# A minibinder against an SseB N-terminal domain protein

The target is the SseB protein N-terminal domain-containing protein from Amycolatopsis.

Target sequence: MEGQVGEPGSEPALVACAKDVLAGSRGLHDFGSVFARATIYGRRPAHPGVETVDVDGRGRWTFVFSTPQRLAAHAGDCDVYATTGADLLGQLPPGIGVMLDPDDRHRFAVLVGARRREEAG

Starting binder: QSALEKMVKQFKKFMKKLIKALIEQGASEEEIKEIKKNNMEKFKFIIEENIPFVFIGNDGGEFDFDEQ

The predicted pose of the binder on its target:
């Protein structure tokens, strides 16, 4: 009698990309575009805006997770948001970095530039 | 020539563009100082921990290091 059989694991494309970059088989610029289109998960803050973590003398970060399971492993049961990397980047306050999957060997940091908008005068 | 020297050069260009944009957006001197401090701390942390990283635009596009 077979027990519960899960789908053969497929990592999100974002994780596969991060691992390929770490292995040297894929360029860093590919990560940026894959991240922008990827669905990411994070802990919904009690206050409006994006939750940040002050890592003692190591700057301000927002932690995002490639799967809800990775978020739950990090933070336990919590309120969750799901969005795209691009949407997250568009709402980040200046000076906040993004850390993908901080508890995994494939962790990956994003340093975010200032908003640049093509605006008609 | 070294990978670290290249990353530091890129970080300096990133910071120069960031600060210019913040000034143009009306950020106070104190806000700019705090953002500089936090970015320097983040960069030091990722280098010390050997964390892979990218510079990215807030629209998800590739960061342009060239000065305008």
């Amino acid at each position: 009698m077979e027990g519960q059989v899960g789908e053969p694991g497929s990592e999100p494309a974002l994780v596969a990309c991060a691992k390929d970059v770490l292995a040297g088989s894929r360029g860093l610029h590919d990560f940026g575009s894959v991240f922008a289109r990827a669905t990411i998960y994070g802990r919904r803050p009690a206050h409006p805006g994006v939750e940040t973590v002050d890592v003692d003398g190591r700057g301000r970060w927002t932690f995002v997770f490639s799967t809800p399971q990775r978020l739950a492993a990090h933070a336990g049961d919590c309120d969750v948001y799901a969005t795209t990397g691009a949407d997250l980047l568009g709402q980040l306050p200046p000076g906040i970095g993004v850390m993908l999957d901080p508890d995994d060997r494939h962790r990956f940091a994003v340093l975010v530039g200032a908003r640049r908008r093509e605006e008609a005068g | 020539q070294s990978a670290l020297e290249k990353m530091v050069k890129q970080f300096k260009k990133f910071m120069k563009k960031l600060i210019k944009a913040l000034i143009e957006q009306g950020a106070s001197e104190e806000e700019i100082k705090e953002i500089k401090k936090n970015n320097m701390e983040k960069f030091k942390f990722i280098i010390e921990e050997n964390i892979p990283f990218v510079f990215i635009g807030n629209d998800g596009g590739e960061f342009d290091f060239d000065e305008q």

Every structure and every effect on binding described here is a computed prediction, not a measurement.

## The helices and connecting loops

The first variant combines Gln25Trp, Glu49Trp, Ile51Glu and Gly60Tyr, and is predicted to bind far worse than the starting design. Originally, binder Glu49 forms a salt bridge with target Arg107, and Ile51, in the following loop, lies against target Met99, Arg107 and Phe108. Gln25 and Gly60 only graze the target. The model cannot place the variant reliably, so no new contacts can be read. Losing a charge pair while putting a charge at a packed position is a plausible cause.

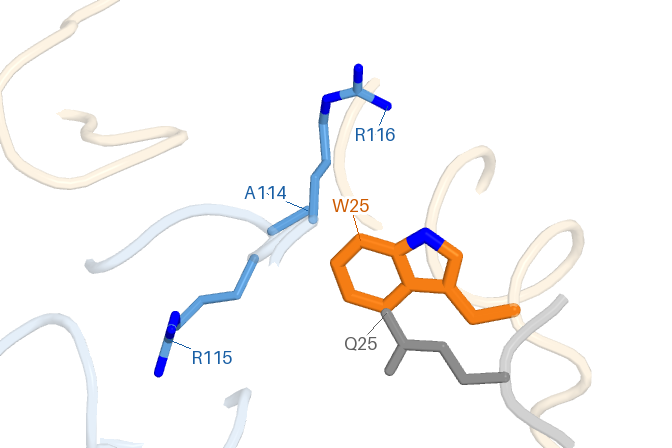
Gln25Trp beside target Ala114, Arg115 and Arg116, with the old side chain gray, the new one orange and target residues blue. The close-ups each come from a single predicted structure, whose polar contacts are dashed; the text follows the consensus of the predictions, so the two can differ.

With Asn38Gly and Asn58Phe, predicted affinity falls sharply. In the incumbent, the best design so far, Asn38 of the second helix rests on target Arg60, while loop residue Asn58 makes a backbone hydrogen bond with target Gly90 and touches Arg115. Again no dependable pose emerges. Glycine may weaken the helix, or phenylalanine may fit the loop poorly.

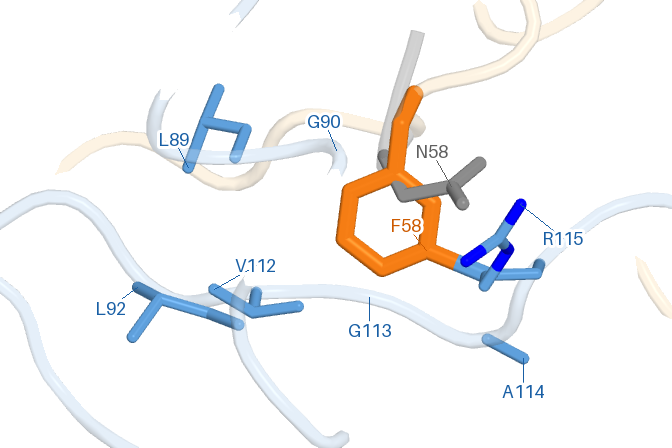
Asn58Phe near target Leu89, Gly90 and Arg115.

Asn38Arg, Glu49Val, Phe53Asp and Asp59Asn together make a variant far less likely to bind, by the model, and its pose changes. Arg38 leaves target Arg60 and only brushes Gly95 and Val112. Val49 still meets target Arg107 but cannot form a salt bridge. Asp53, in the first strand, loses the phenylalanine's contact with target Ala109, and Asn59 loses a faint one with Ala86. Trading an aromatic ring for a charge on this strand may be especially costly.

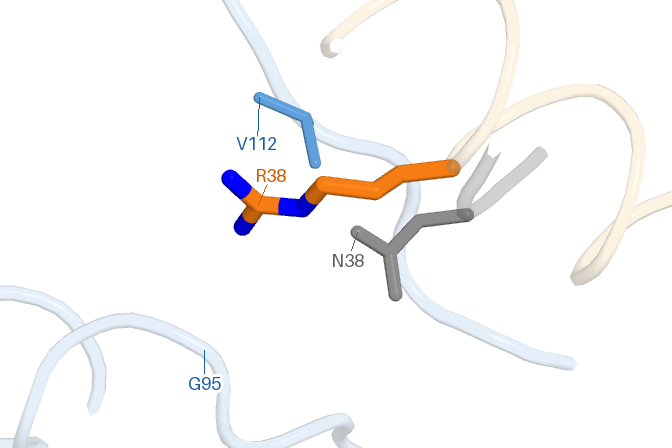
Asn38Arg near target Gly95 and Val112, with the old binder laid onto the new pose.

A variant carrying Phe14Glu, Ala21Gly, Glu62Trp and Phe63Val is predicted to bind worse. Phe14, on the first helix, had covered target Leu111, Val112 and Gly113, and Phe63 had also touched Gly113. Neither replacement holds a contact, nor does Gly21, although Trp62 stays against target His29. Removing both rings probably exposes a nonpolar patch that they had shielded from water.

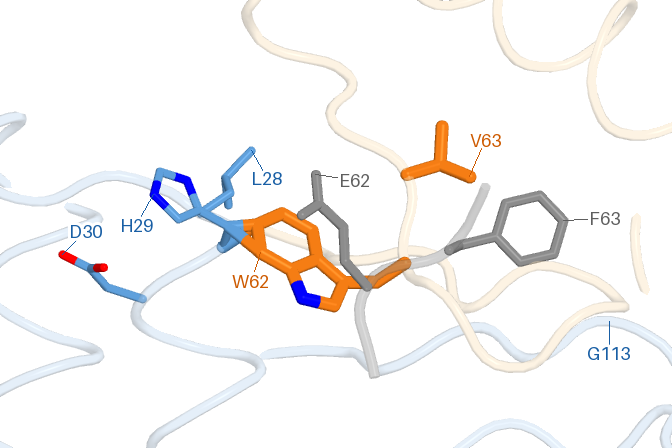
Glu62Trp and Phe63Val with target His29 and Gly113.

## The first strand and its surroundings

Phe55Leu with Asp59Asn leaves predicted binding unchanged, and the incumbent stays. The binder's first strand pairs with target Ala109 and Leu111 through backbone hydrogen bonds. From this strand, Leu55 reaches target Leu111 just as phenylalanine did, suggesting that an aromatic ring is unnecessary. Residue 59 remains marginal, now grazing target Arg116 instead of Ala86.

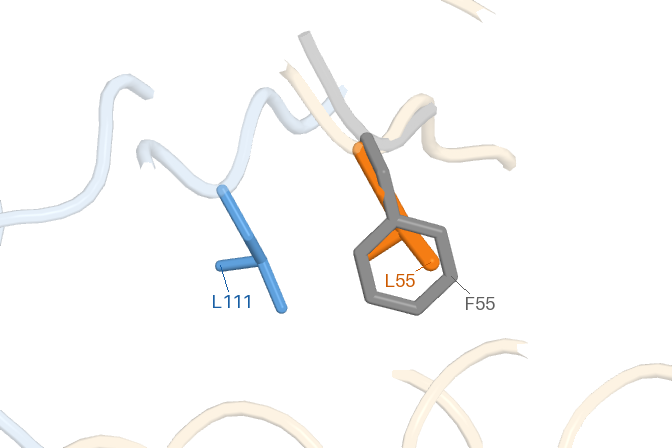
Phe55Leu against target Leu111.

The combination of Leu18Phe, Lys42Arg, Val54Gln and Asn58His is about level by the score and is not kept. Phe18 extends from target Ala114 to Pro94 and Gly113. Arg42 keeps the lysine's hydrogen bond to the target Gly95 backbone and adds one to the Arg60 backbone. Gln54 preserves the strand pairing and bonds to the backbone of target Leu28, but loses Phe31 and Val110. His58 bonds to target Leu89 in place of Gly90. New polar contacts may simply offset lost nonpolar ones.

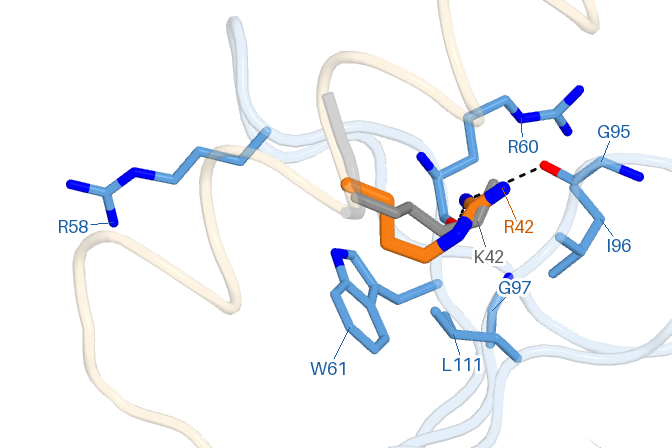
Lys42Arg among target Arg60, Trp61, Gly95 and Leu111.

Predicted binding is reduced by Ile51Lys, Phe53Ile, Phe55Leu and Ile56Val. Lys51 gains backbone hydrogen bonds but gives up target Met99 and Phe108, and brings its positive charge close to Arg107. Ile53 moves from target Ala109 to Leu111, where Leu55 also sits. The shorter Val56 loses target Gly32 and the backbone bond to Gly113, while binder Pro52 loses its bond to Ala109. The strand pairing thus appears to fray at both ends.

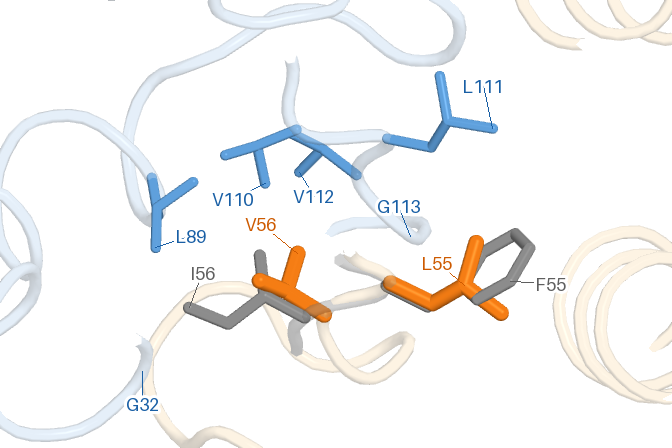
Ile56Val and Phe55Leu near target Gly32, Leu89, Val110 and Leu111.

Predicted affinity rises with Ile35Val and Ile56Met, and this variant becomes the incumbent. Val35, in the second helix, retains target Pro94 and adds Gly95. Met56 keeps the backbone bonds to target Leu111 and Gly113, along with contacts to Gly32, Leu89 and Val110. It gives up Val112 but reaches Phe35. A long, flexible side chain plausibly fills this hydrophobic pocket better, although the two mutations are not tested apart.

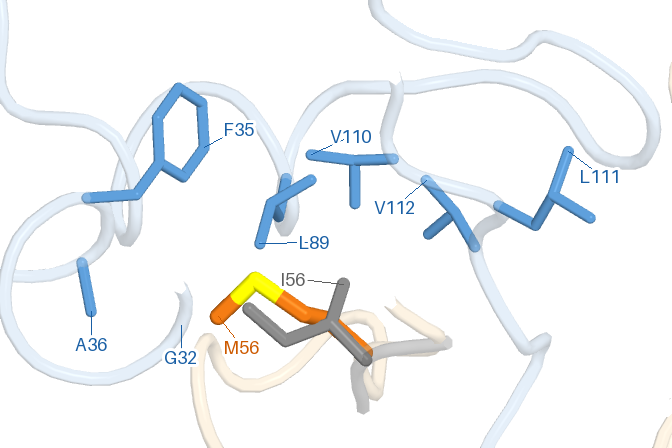
Ile56Met among target Gly32, Phe35, Leu89 and Val110.

## The rim of the interface

Ala21Leu and Asn58Ile make no appreciable difference to predicted binding and are set aside. Leu21 touches target Ala114, as alanine does in the new incumbent. Ile58 keeps the backbone bond to target Gly90 and lies against Ala114 and Arg115, but loses hydrogen bonds to Gly113 and Arg115. Those bonds seem dispensable here.

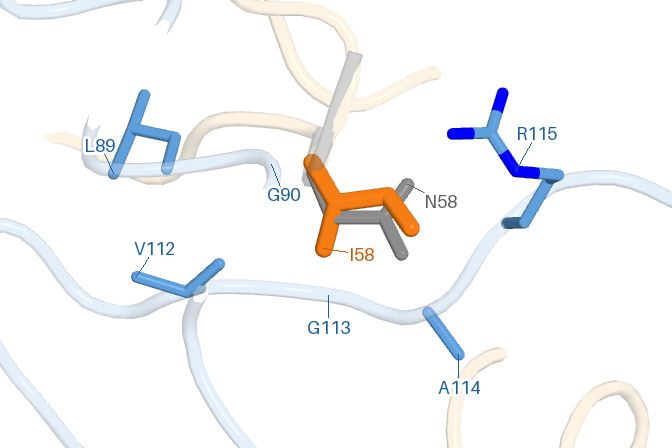
Asn58Ile near target Gly90, Ala114 and Arg115.

The pair Asn38Gln and Glu41Asp is likewise level by the score. On the second helix, the longer Gln38 gains a hydrogen bond to the backbone of target Arg60. The shorter Asp41 loses one to target Gly59 while staying against Gly57 and Arg58. The changes may cancel, and neither is carried forward.

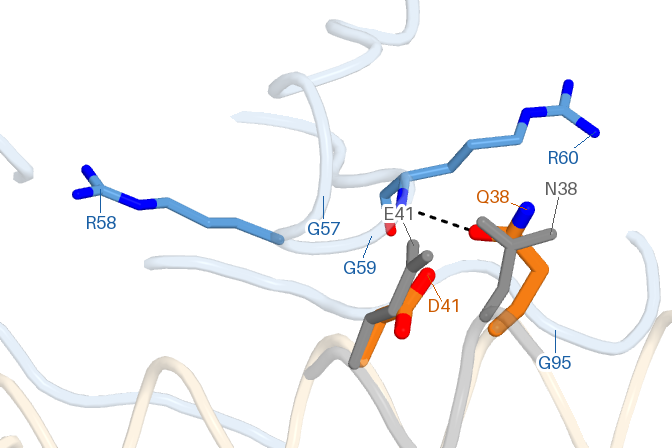
Glu41Asp and Asn38Gln beside target Gly57, Arg58, Gly59 and Arg60.

## The strand pairing and outlying positions

Lys17Arg with Val54Glu is predicted to bind far worse. Val54 had nestled against target Leu28, Phe31 and Val110 while its backbone paired with Ala109 and Leu111. Glu54 retains none of this, and the binder adopts another pose in which Arg17, at a previously idle position, bonds to target His29. Since neutral glutamine was tolerated at 54, the likely problem is burying a charge.

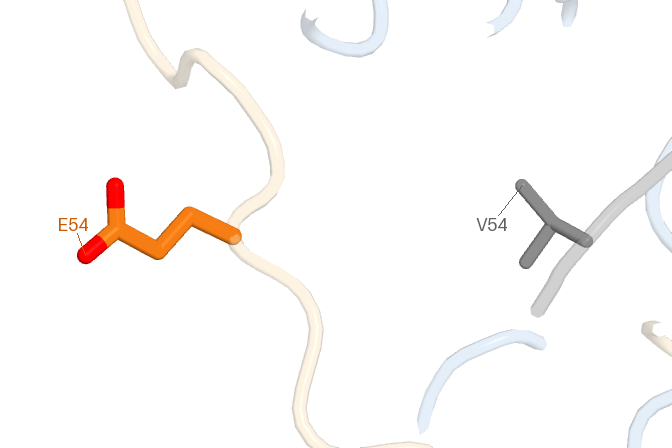
Val54Glu, with the old binder laid onto the new pose and no target residue close enough to draw.

Predicted affinity holds steady with Glu31Ala and Glu67Lys, so the incumbent remains. Binder residue 31 has no lasting target contact in either form. Lys67 forfeits the glutamate's salt bridge with target Arg115, suggesting that this charge pair near the chain's end contributes little.

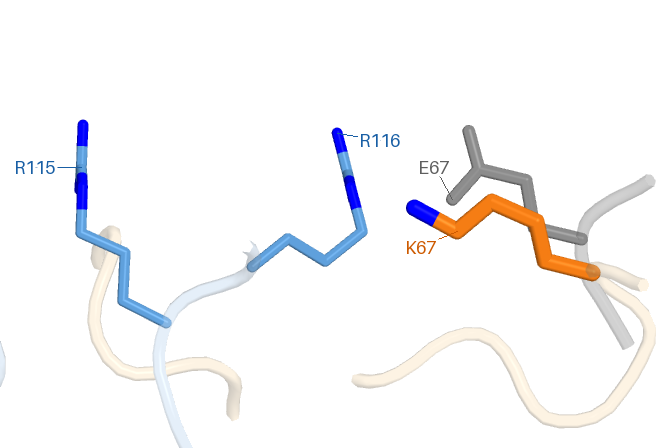
Glu67Lys near target Arg115 and Arg116.

Phe45Val and Val54Met yield a variant that is far inferior by the score. The pose shifts, and Met54 loses both the valine's packing and its strand pairing. Val45 still touches target Arg58 and Trp61, and now Ala109, but offers less surface than phenylalanine. Methionine may suit the strand less well than β-branched valine, though the similarly unbranched glutamine was accepted, so the smaller residue at 45 may matter as much.

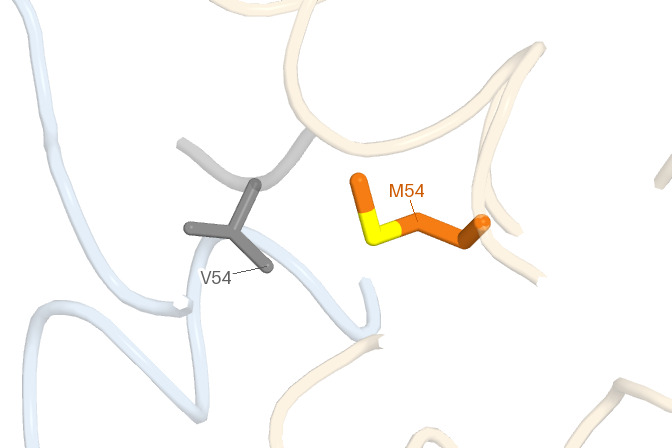
Val54Met, with the old binder laid onto the new pose and no target residue within drawing range.

With Lys17Arg, Leu22Phe, Glu24Leu and Pro52Glu, predicted binding is unchanged and nothing is retained. Arg17 only skims target Ala114, Phe22 stays on target Pro94, and Leu24 makes no stable contact. Glu52 reproduces the proline's contacts with target Leu22 and Phe108 and its backbone bond to Ala109, so the ring appears optional. The tolerance of Arg17 here also points to Glu54 as the cause of the earlier drop.

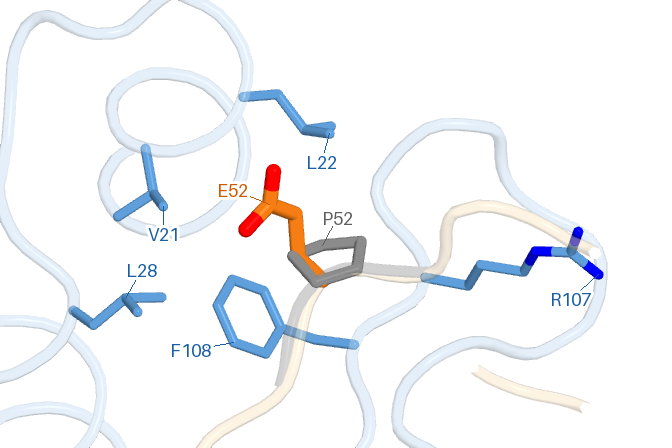
Pro52Glu beside target Leu22 and Phe108.

## The helical face and the pockets beside it

Phe14Ser, Glu24Asn, Glu49Ala and Phe55Tyr make the binder less likely to bind, by the model. Ser14 loses contact with target Leu111, Val112 and Gly113, and neighboring binder residues Phe11 and Leu18 also come away. Ala49 cannot maintain the salt bridge to target Arg107. Tyr55 remains on target Leu111, and residue 24 stays out of contact. The lost ring and charge pair are the likeliest explanations.

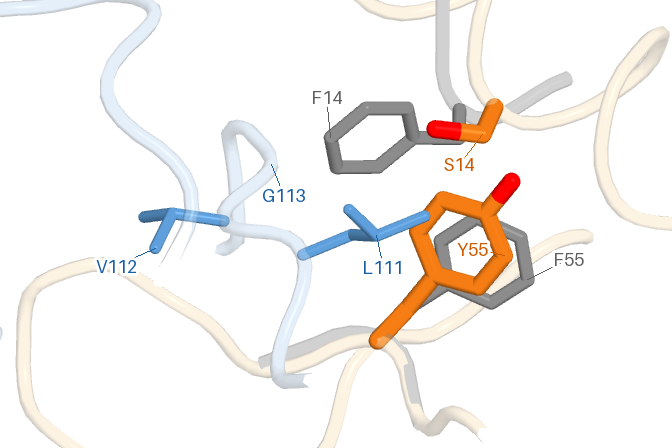
Phe14Ser and Phe55Tyr with target Leu111, Val112 and Gly113.

A variant with Leu18His, Asn39Val, Glu41Lys and Lys42Gln is predicted to bind about as well as the incumbent, which stays. His18 keeps the leucine's contacts and adds a hydrogen bond to the target Ala114 backbone, while Val39 settles on Gly95. Lys41 loses its hydrogen bond to target Gly59. Gln42 bonds to the backbones of target Arg60 and Gly95 but packs less widely than lysine. Even a charge reversal at 41 seems tolerable, despite nearby target Arg58.

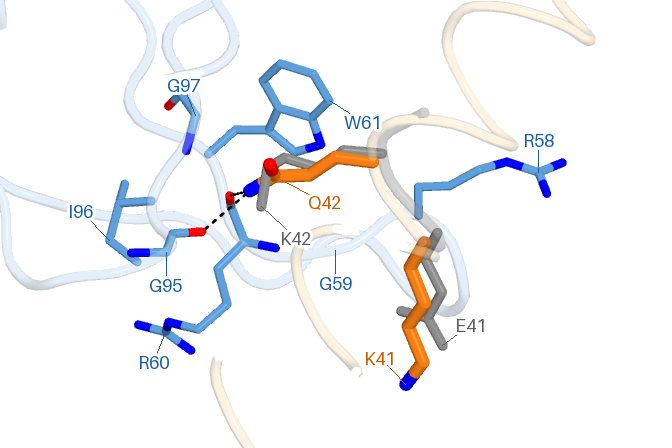
Lys42Gln and Glu41Lys near target Arg58, Arg60, Trp61 and Gly95.

Leu18Ala, Gln25Thr, Glu31Met and Gly57Thr also leave predicted affinity where it was, and are dropped. Ala18 no longer reaches target Gly113 or Ala114, and neither Thr25 nor Met31 holds a contact. Thr57, on the first strand, gains target Arg115. Unless that compensates, position 18 appears to matter less than position 14.

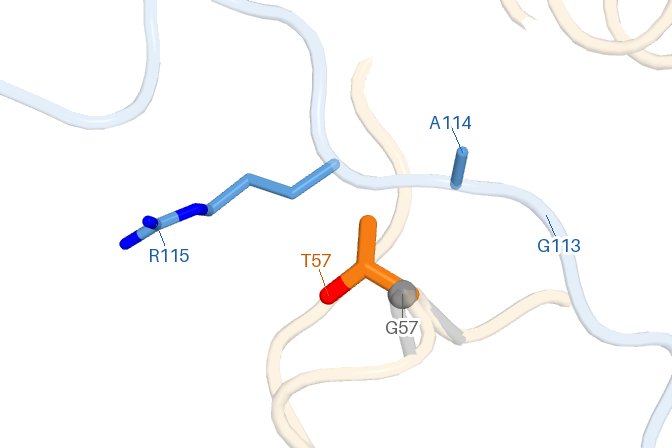
Gly57Thr beside target Gly113, Ala114 and Arg115.

Predicted binding is improved by Leu18His, Lys42Gln, Phe45Trp and Val54Ile, giving a new incumbent. His18 and Gln42 repeat their hydrogen bonds to the target backbone. Trp45 keeps target Arg58 and Trp61 and extends to Val55 and Met99. Ile54 preserves the strand pairing and adds target Phe108, while binder Glu49 gains a salt bridge to Arg58. Because His18 and Gln42 appeared earlier without a net gain, fuller packing at 45 and 54 is the likelier source, though neither is isolated.

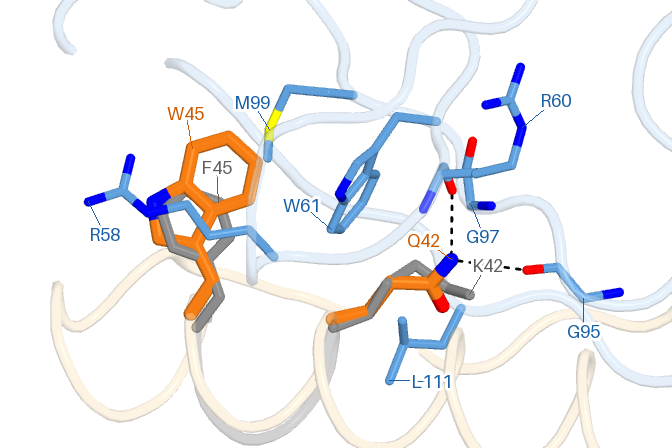
Lys42Gln and Phe45Trp among target Arg58, Arg60, Trp61, Gly95 and Met99.

With Phe14Met, Glu41Arg, Phe55Tyr and Met56Phe, predicted affinity falls steeply. Met14 fails to hold the phenylalanine's patch, Arg41 loses the bond to target Gly59, and Tyr55 stays on Leu111. Phe56 keeps its backbone bonds and target Leu89 but loses Gly32, Phe35 and Val110. The rigid ring apparently cannot enter the pocket as methionine does, and the loss at 14 probably adds to the cost.

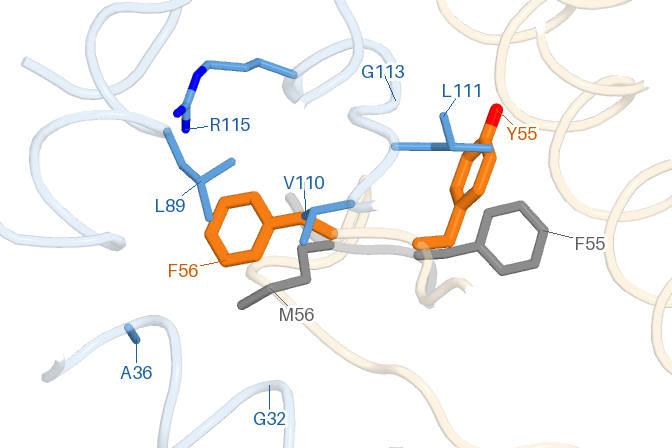
Met56Phe and Phe55Tyr near target Gly32, Leu89, Val110 and Leu111.

## What the target asks of a binder

The best design carries Leu18His, Ile35Val, Lys42Gln, Phe45Trp, Val54Ile and Ile56Met. It is predicted to bind better than the start, with a confidently modelled interface.

Final binder: QSALEKMVKQFKKFMKKHIKALIEQGASEEEIKEVKKNNMEQFKWIIEENIPFIFMGNDGGEFDFDEQ

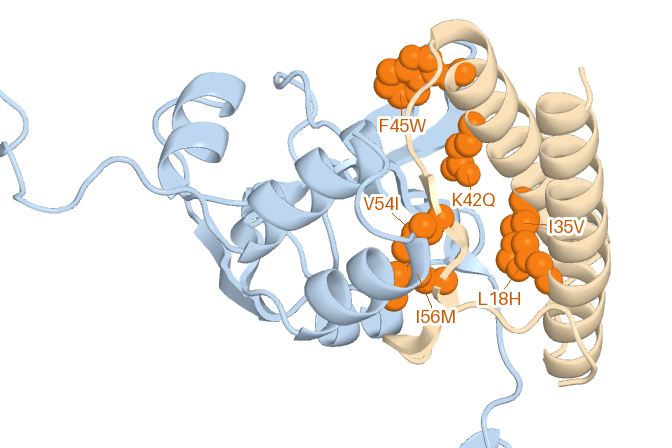
The final complex, with the target pale blue, the binder pale orange and side chains that differ from the start as orange spheres.

The predictions favor a binder strand, spanning roughly residues 52 to 56, that pairs with the backbone of target Ala109, Leu111 and Gly113. Position 54 does best with isoleucine or valine against target Leu28, Phe31 and Val110, and position 56 with methionine reaching Phe35. Phenylalanine at 53 and phenylalanine or leucine at 55 complete the strand.

Around it, the model prefers phenylalanine at 14 over target Leu111 to Gly113, a large aromatic at 45 against Trp61, glutamate at 49 facing Arg107, and isoleucine at 51 beside Met99. Position 42 suits a long hydrogen-bond donor directed at the target backbone. Positions 18, 21, 31, 41 and 67 appear more forgiving.

Most mutations were tested in groups, so individual blame is uncertain. Still, the predictions argue against charges at 51, 53 or 54, methionine at 54, valine or phenylalanine at 56, glycine or arginine at 38, and giving up the ring at 14 or 45 or the acid at 49.